# Side-chain swaps in a nanobody against a DUF4393 protein

The starting design is a 115-residue nanobody, modelled against a mostly helical surface of a DUF4393 domain-containing protein from Bacteroidales. All structures and outcomes here are computed predictions, untested by experiment.

Target sequence: MKKENVIEKGMVAIKGITAMIPVLGGTLTSVWSDIDAIQAKRKHERLEEFYLSLEMEVQKIKEQINESYINQPDFLDVFEQTARHIVNERKEEKRILFRNILLSSITAKECSYDKTEKYLRILEQMNGLELLILRILQNPSEFNRQNGEKIKDPNAPTPGYRNLIIYTRTYFFIEMLSELLNAAQEDVAESIYYLESNRLIVDNVSLSKLQTNGHPIRTLEDKLTSKGKDLIAFIIR

Starting nanobody: QLQLVESGGGLVQAGGSMRLSCAASRNTFFLFMGWHRQAPGKQRELVAKIHLFGINYADSVKGRFTISRDNTKNTVYLQMNSLKVEDTAVYYCAAEEFIDDDDYWGQGTQVTVSS

Co-folded model of the target and the binder:
């Protein structure tokens, strides 16, 4: 698609906020023009998808937009960084999450360049396993119910037979994930470490025991930090 | 080793409805599950996809098709309403596991919409 047409559609997409940000068209053009000739078609397509999708998403949040923030240079910087992350992200699923961080930043009561930029960086380095762990820890009982009660101690007593079974060892969350995903425990541990090192989850989540008083999922409750909860709120729209 | 098995295709009149199913052979979690289609002489295109944090639809099917997932059976469904002749294609189930970078594809099921 031609550069001018994509830029015009991007401007229309944010029409609900462009009345307050006359320089945003320059930012849209700058990101487009910086795409090099190598893989330019794919990267321009990613940018086009992002600009076009903004029209629909901005209309959904129009009444919630923090109008004072979107008129500040910090917003232009966050917008540009979001667009550049999207250009370089091959997975559509993550491109959607980057867009959601941007949308959340403009509706948040306490808008911050530094926080938003940090969330973009953290997301850029995440893989699917780290996203799954965050999703589980957000609401472990709801996730488990929606996913066939797969999060459990496989050695737990069968209903109606449990009086005959004595726990002989501790069974941990990291072991359950490794078995369920058919993945090395080292890979699961590395993902948990990434989340811990960014202070998204509390320490020792890998050692959360699934052995139970009939409620194995309870050991996973309250494992997100306030930062982890805030990040999830930014990526889930 | 992971297998995706589609079912539910066939012949339907324009304006009609049809439901496709796709069952995964292994009890696991997926980064996404969804449907693509390929009409004769055309490239394969996304129809609908469920991922961790949302659902995507192709513009051509929005409002007519609904994707859903049975959380107890590792099965994804595509409910297709108000079918048009241009919906005629082979429909492929696709999935991606959280650890494995490879996409998994079913063998496809033919959907034919007659005028």
């Amino acid at each position: 698609m031609k550069k001018e047409n994509v830029i015009e559609k991007g401007m229309v997409a944010i029409k609900g906020i462009t009345a307050m940000i006359p320089v945003l068209g320059g930012t849209l053009t700058s990101v487009w023009s910086d795409i090099d000739a190598i893989q330019a078609k794919r990267k321009h397509e990613r940018l086009e998808e992002f600009y076009l999708s903004l029209e629909m998403e901005v209309q959904k949040i129009k009444e919630q937009i923090n109008e004072s923030y979107i008129n500040q240079p910090d917003f232009l910087d966050v917008f540009e960084q979001t667009a550049r992350h999207i250009v370089n992200e091959r997975k559509e699923e993550k491109r959607i999450l980057f867009r959601n961080i941007l949308l959340s930043s403009i509706t948040a009561k306490e808008c911050s360049y530094d926080k938003t930029e940090k969330y973009l960086r953290i997301l850029e380095q995440m893989n699917g396993l780290e996203l799954l762990i965050l999703r589980i820890l957000q609401n472990p009982s709801e996730f488990n119910r929606q996913n066939g009660e797969k999060i459990k101690d496989p050695n737990a007593p069968t209903p109606g037979y449990r009086n005959l079974i004595i726990y002989t060892r501790t069974y941990f969350f990291i072991e359950m994930l490794s078995e369920l995903l058919n993945a090395a425990q080292e890979d699961v541990a590395e993902s948990i470490y990434y989340l811990e090192s960014n202070r998204l989850i509390v320490d020792n989540v890998s050692l959360s025991k699934l052995q139970t008083n009939g409620h194995p999922i309870r050991t996973l409750e309250d494992k997100l930090t306030s930062k982890g909860k805030d990040l999830i709120a930014f990526i889930i729209r | 080793q992971l297998q995706l098995v589609e079912s539910g295709g066939g012949l339907v009149q324009a304006g009609g409805s049809m439901r496709l199913s796709c069952a995964a052979s292994r009890n696991t979690f997926f980064l996404f599950m969804g449907w693509h289609r390929q009409a004769p002489g055309k490239q394969r295109e996304l129809v609908a996809k469920i991922h961790l944090f949302g659902i995507n639809y192709a513009d051509s099917v929005k409002g007519r098709f609904t994707i859903s997932r049975d959380n107890t059976k590792n099965t994804v469904y595509l409910q297709m309403n108000s079918l048009k002749v241009e919906d005629t294609a082979v429909y492929y189930c696709a999935a991606e596991e959280f650890i494995d970078d490879d996409d998994y594809w079913g063998q496809g099921t033919q959907v034919t919409v007659s005028s």

Numbering runs sequentially along each chain. The binder's Phe29 (CDR1), Leu52 (CDR2) and Phe98 (CDR3) gather around target Leu132, while its Phe53 lies against target Leu97, Arg135, Ile235 and Ile236. Binder His51 meets target Glu93 and Ile96. Target Glu92 takes a salt bridge from binder Lys49 and a hydrogen bond from binder Asn56.

Each variant is compared with the baseline, the best design so far.

## 1. T28S

Should T28S be adopted, the target is predicted to be held about equally tightly. Neither threonine nor serine makes a lasting target contact from this CDR1 position, so the lost methyl group seems to matter little. The baseline is unchanged.

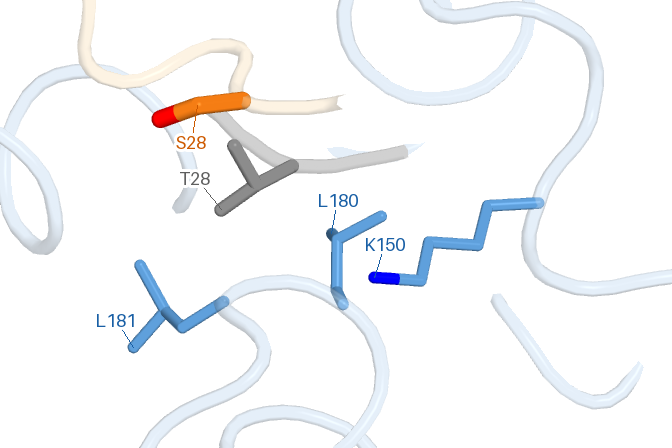
T28S, with the old side chain gray, the new one orange, and target Lys150, Leu180 and Leu181 blue. Dashes in these pictures mark polar contacts in a single prediction; the description keeps to bonds found in a majority of the models.

## 2. K49R+F98Y

With K49R+F98Y, predicted affinity rises sharply. Binder Arg49 keeps the salt bridge to target Glu92 and also reaches target Ile96. Binder Tyr98 covers target Gly128, Leu129 and Leu132, as phenylalanine did. Arginine's longer reach or tyrosine's hydroxyl could contribute, but their effects cannot be separated. Both swaps enter the baseline.

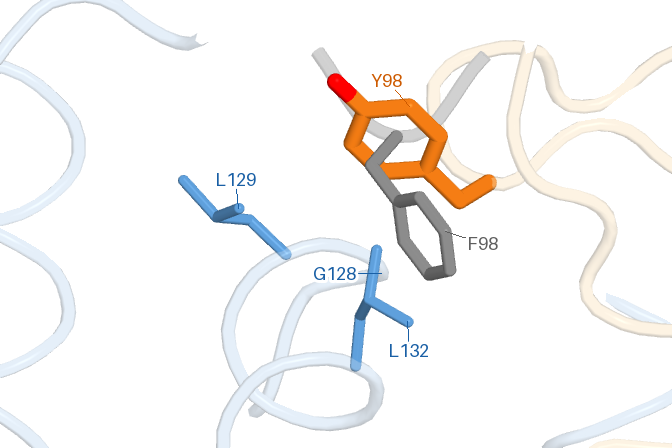
F98Y beside target Gly128, Leu129 and Leu132.

## 3. D101Y

When D101Y is tried, modelled binding holds roughly steady. In CDR3, Asp101 forms salt bridges with target Arg90 and Lys91, whereas tyrosine rests against the same pair. Packing may compensate for the lost charge pairing. The baseline keeps aspartate.

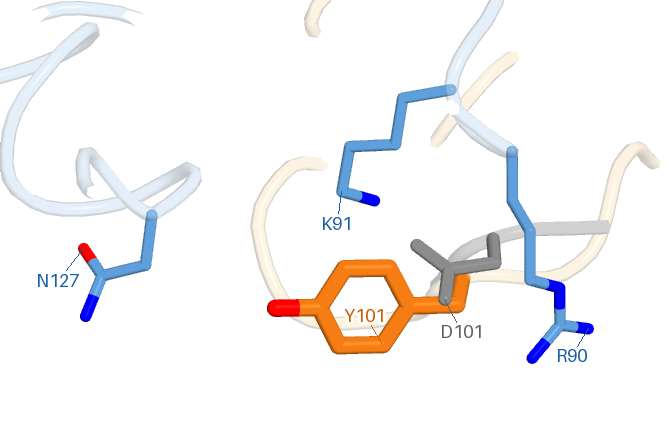
D101Y with target Arg90, Lys91 and Asn127.

## 4. L31Y

Incorporating L31Y is expected to reduce affinity. Leu31 in CDR1 nestles against target Lys91 and Glu93, but tyrosine finds no stable partner. Other contacts rearrange, with binder Phe30 replacing Phe29 against target Leu181, which suggests that the larger ring fits poorly. Leucine stays.

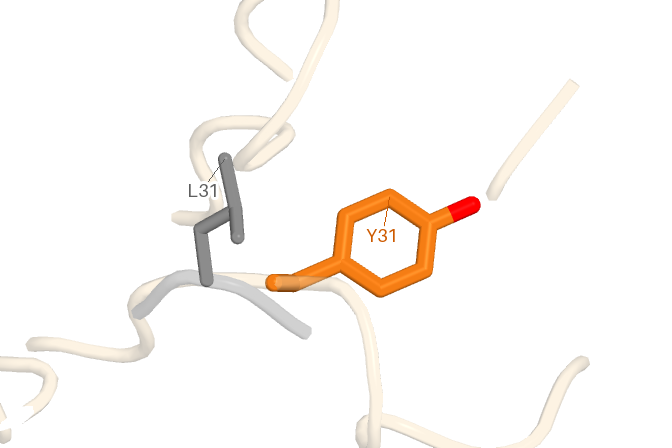
L31Y, with the old binder laid onto the new pose and no target residue near enough to draw.

## 5. R49L+E96N

Should R49L+E96N be adopted, the model has the target held more weakly. Leucine at binder position 49 cannot form the salt bridge to target Glu92. In CDR3, Glu96 hydrogen-bonds to the backbone of target Glu92 and Glu93, while the shorter asparagine only grazes target Lys91. Either loss could explain the decline, and neither swap is kept.

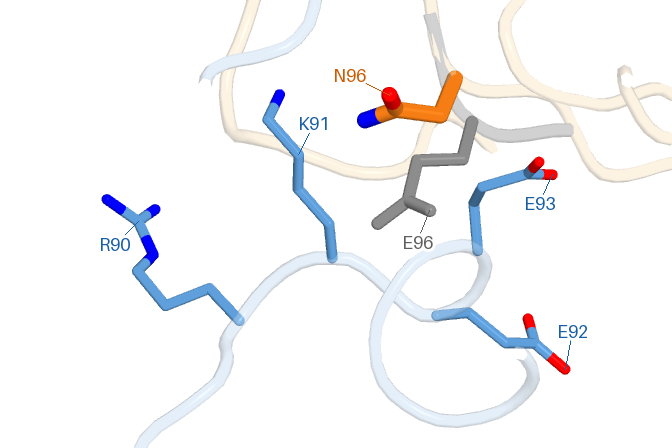
E96N beside target Arg90, Lys91, Glu92 and Glu93.

## 6. F29S+Y98S

With F29S+Y98S, computed affinity falls steeply. In the baseline, binder Phe29 touches target Leu132, Phe143 and Leu181, and binder Tyr98 covers the adjoining patch. The variant cannot be placed reliably, plausibly because two small polar side chains leave this hydrophobic surface uncovered. The share of each swap is unknown, and both rings stay.

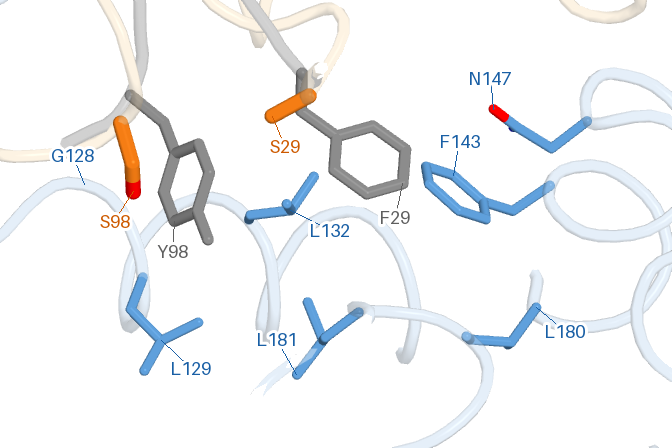
F29S and Y98S with target Gly128, Leu129, Leu132, Phe143 and Leu181.

## 7. L31N

On trying L31N, binding drops sharply, according to the model. No dependable pose emerges, so asparagine's contacts are unknown. It is close to leucine in size but polar, suggesting that the fit against target Lys91 and Glu93 relies on nonpolar surface. The swap is discarded.

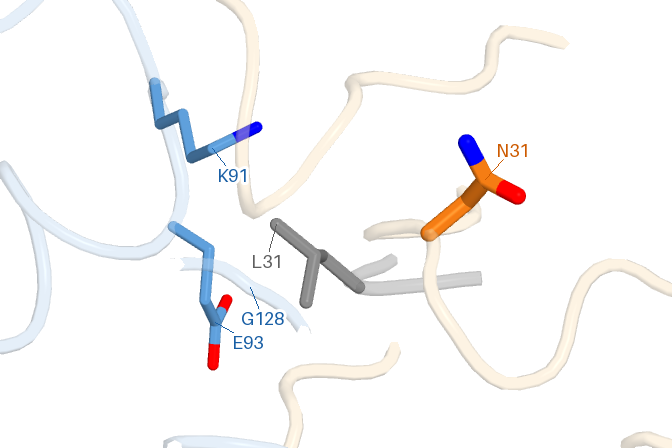
L31N laid onto the earlier design's pose, with target Lys91, Glu93 and Gly128.

## 8. L31F

Incorporating L31F is predicted to reduce affinity greatly. Like tyrosine, phenylalanine loses touch with target Lys91 and Glu93, and the surrounding contacts rearrange similarly. Hydrophobicity alone seems insufficient: the three replacements together point to a need for leucine's shape as well as its nonpolar character. The baseline keeps Leu31.

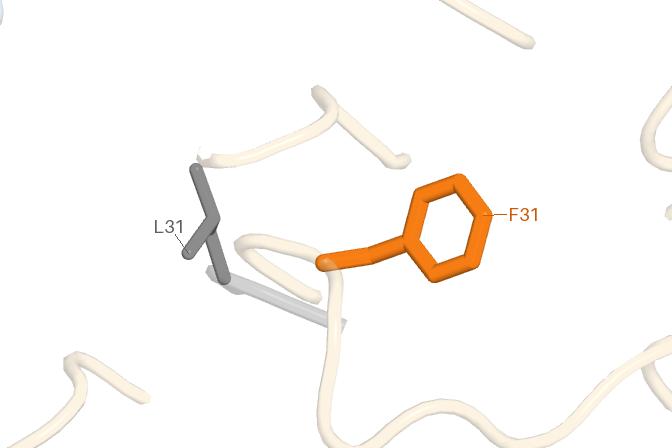
L31F, with the old binder overlaid on the new pose and no target residue within drawing range.

## 9. L52H+D100Y

Should L52H+D100Y be adopted, the target is expected to be held far more weakly. Binder Leu52 sits against target Leu131 and Leu132, whereas Asp100 in CDR3 only brushes target Lys91. A polar histidine facing two leucines is a plausible cause, but with paired swaps and no trustworthy pose this remains uncertain. Neither is carried forward.

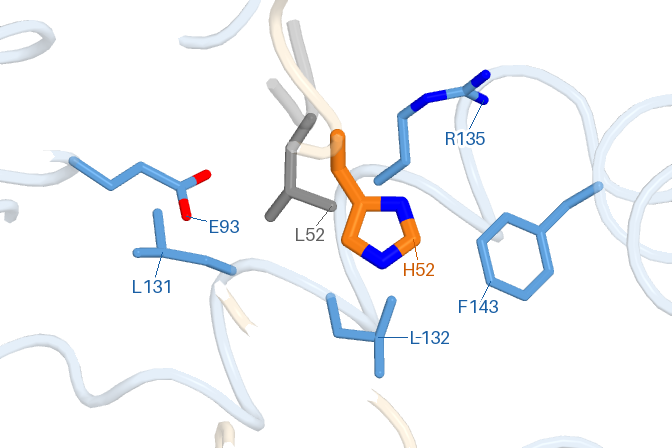
L52H among target Glu93, Leu131, Leu132, Arg135 and Phe143.

## 10. L52Y

With L52Y alone, modelled affinity falls a long way, and again the binder has no reliable placement. The space beside target Leu131 and Leu132 probably suits a compact aliphatic group better than a ring bearing polar atoms, which would fit the histidine variant too. Leucine remains.

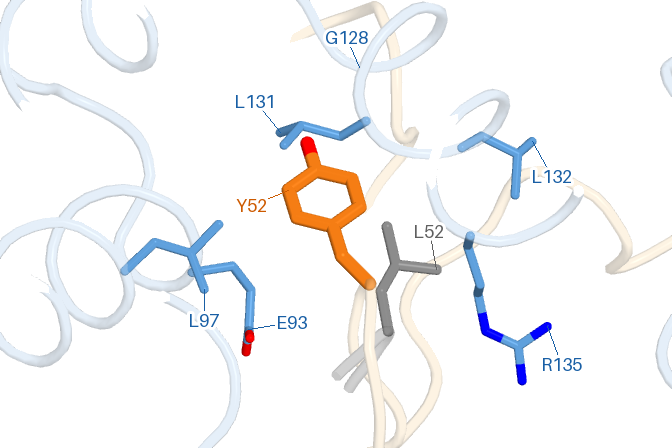
L52Y near target Leu97, Leu131, Leu132 and Arg135.

## 11. E96M

When E96M is tried, predicted binding drops. Methionine still touches target Lys91, but it lacks the carboxylate that accepts hydrogen bonds from the backbone of target Glu92 and Glu93. Binder Arg49 also loses contact with target Ile96. A side chain of similar length apparently cannot replace those bonds, and glutamate is retained.

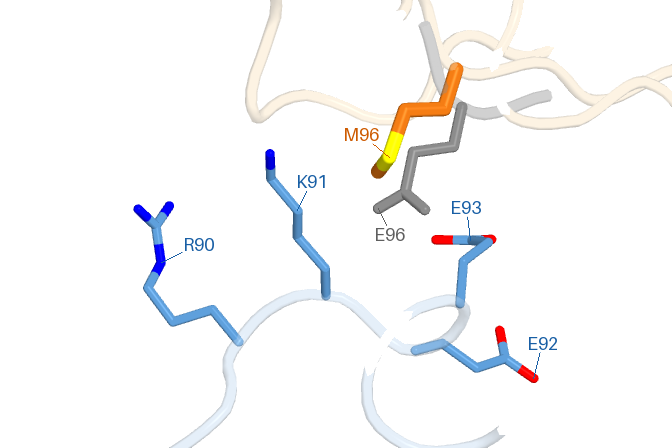
E96M alongside target Arg90, Lys91, Glu92 and Glu93.

## 12. F53V

Incorporating F53V cuts computed affinity severely. Phe53 in CDR2 spans target Leu97, Arg135, Ile235 and Ile236. Valine is hydrophobic too, but is probably too short to bridge these helical residues, although the variant's pose is too uncertain to confirm this. The baseline stands.

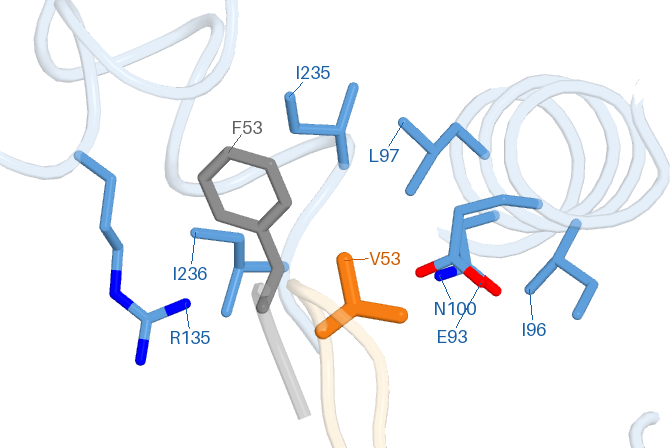
F53V facing target Leu97, Arg135, Ile235 and Ile236.

## 13. N56E

Should N56E be adopted, the target is predicted to be held more tightly. In the current baseline, Asn56 of CDR2 no longer has a steady partner. The longer, negatively charged glutamate forms a salt bridge with target Arg99, and another appears between binder Asp59 and target Lys60. The added charge pairing likely helps, and N56E joins the baseline.

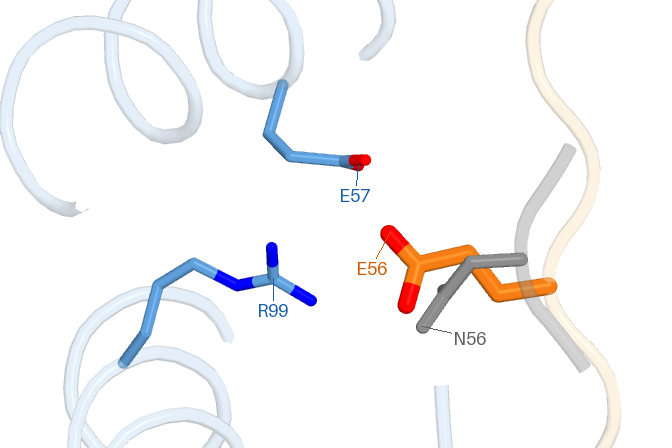
N56E with target Glu57 and Arg99.

## 14. Y98F+D100S

With Y98F+D100S, expected affinity falls. Binder Phe98 covers target Gly128, Leu129 and Leu132 just as tyrosine does, and binder Ser100 gains a backbone hydrogen bond with target Lys91. Apart from binder Gln43 leaving target Lys9, the contacts offer little explanation, and neither swap can be singled out. Both are set aside.

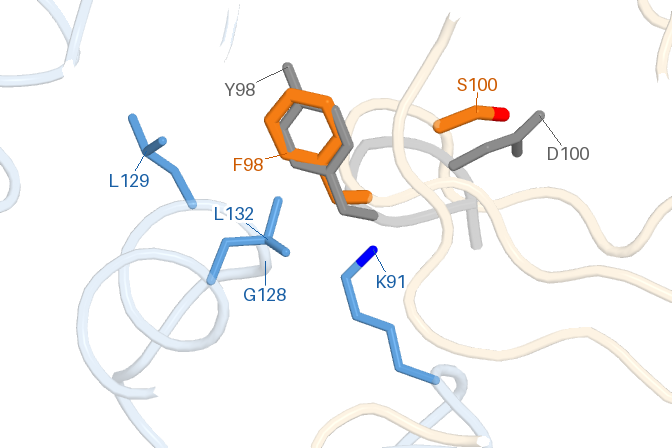
Y98F and D100S with target Lys91, Gly128, Leu129 and Leu132.

## 15. F32H

On trying F32H, binding drops steeply in the model. Phe32 in CDR1 leans on target Glu92, while histidine instead hydrogen-bonds to target Glu93. Meanwhile, binder Leu31 loses its contact with that glutamate, and binder Phe29 leaves target Leu181. The new bond apparently fails to repay the disturbed packing, so phenylalanine stays.

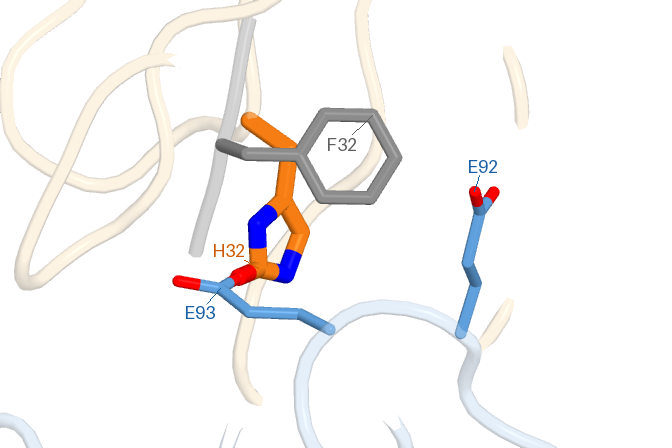
F32H next to target Glu92 and Glu93.

## 16. H51R

Incorporating H51R is predicted to boost affinity. His51 in CDR2 hydrogen-bonds to target Glu93; arginine makes a salt bridge there and also lies along target Ile96. This combination of charge and reach seems to outweigh losses elsewhere, including binder Arg49's contact with target Ile96 and binder Glu56's bridge to target Arg99. H51R enters the baseline.

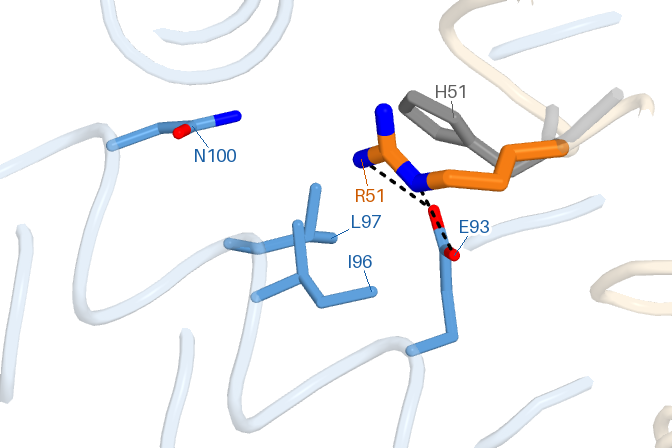
H51R among target Glu93, Ile96, Leu97 and Asn100.

## 17. F32V

Should F32V be adopted, the modelled hold on the target becomes far weaker. Valine gives up the contact with target Glu92 and only skims target Glu93. The pose shifts, and binder Phe29 leaves target Leu132 and Leu181. Together with F32H, this suggests that the full phenyl ring helps position CDR1. The swap is not kept.

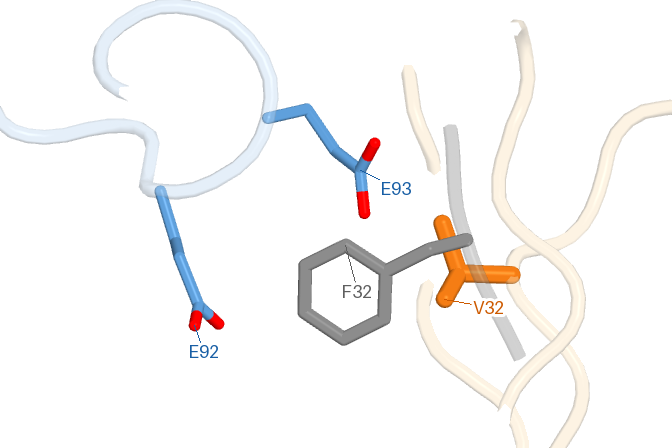
F32V beside target Glu92 and Glu93.

## The resulting design

The best design overall is K49R+H51R+N56E+F98Y. Its interface is modelled with confidence, and its predicted binding is far stronger than that of the start.

Final nanobody: QLQLVESGGGLVQAGGSMRLSCAASRNTFFLFMGWHRQAPGKQRELVARIRLFGIEYADSVKGRFTISRDNTKNTVYLQMNSLKVEDTAVYYCAAEEYIDDDDYWGQGTQVTVSS

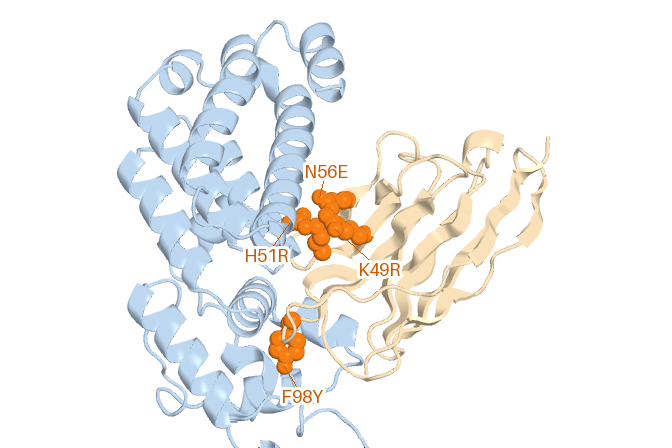
The whole final complex, with the target pale blue, the binder pale orange and the side chains that differ from the start as orange spheres.

## What this target wants from a binder

The predictions favor closely fitted hydrophobic side chains on the target's helices: binder Phe29, Leu52 and Tyr98 around target Leu132, and binder Phe53 spanning target Leu97, Ile235 and Ile236. Support for the rings at binder positions 29 and 98 comes only from paired swaps.

Around target Lys91 to Glu93, they favor both shape and polarity. Binder Leu31 and Phe32 supply packing, arginines at 49 and 51 pair with the target's glutamates, and binder Glu96 engages the backbone. Glutamate is also favored at binder position 56, though its salt bridge does not persist in the final model. Binder positions 28 and 101 tolerate the swaps tried.

On the binder, the predictions argue against aromatic rings or asparagine at 31, tyrosine and possibly histidine at 52, smaller side chains at 32 or 53, and removal of the carboxylate at 96.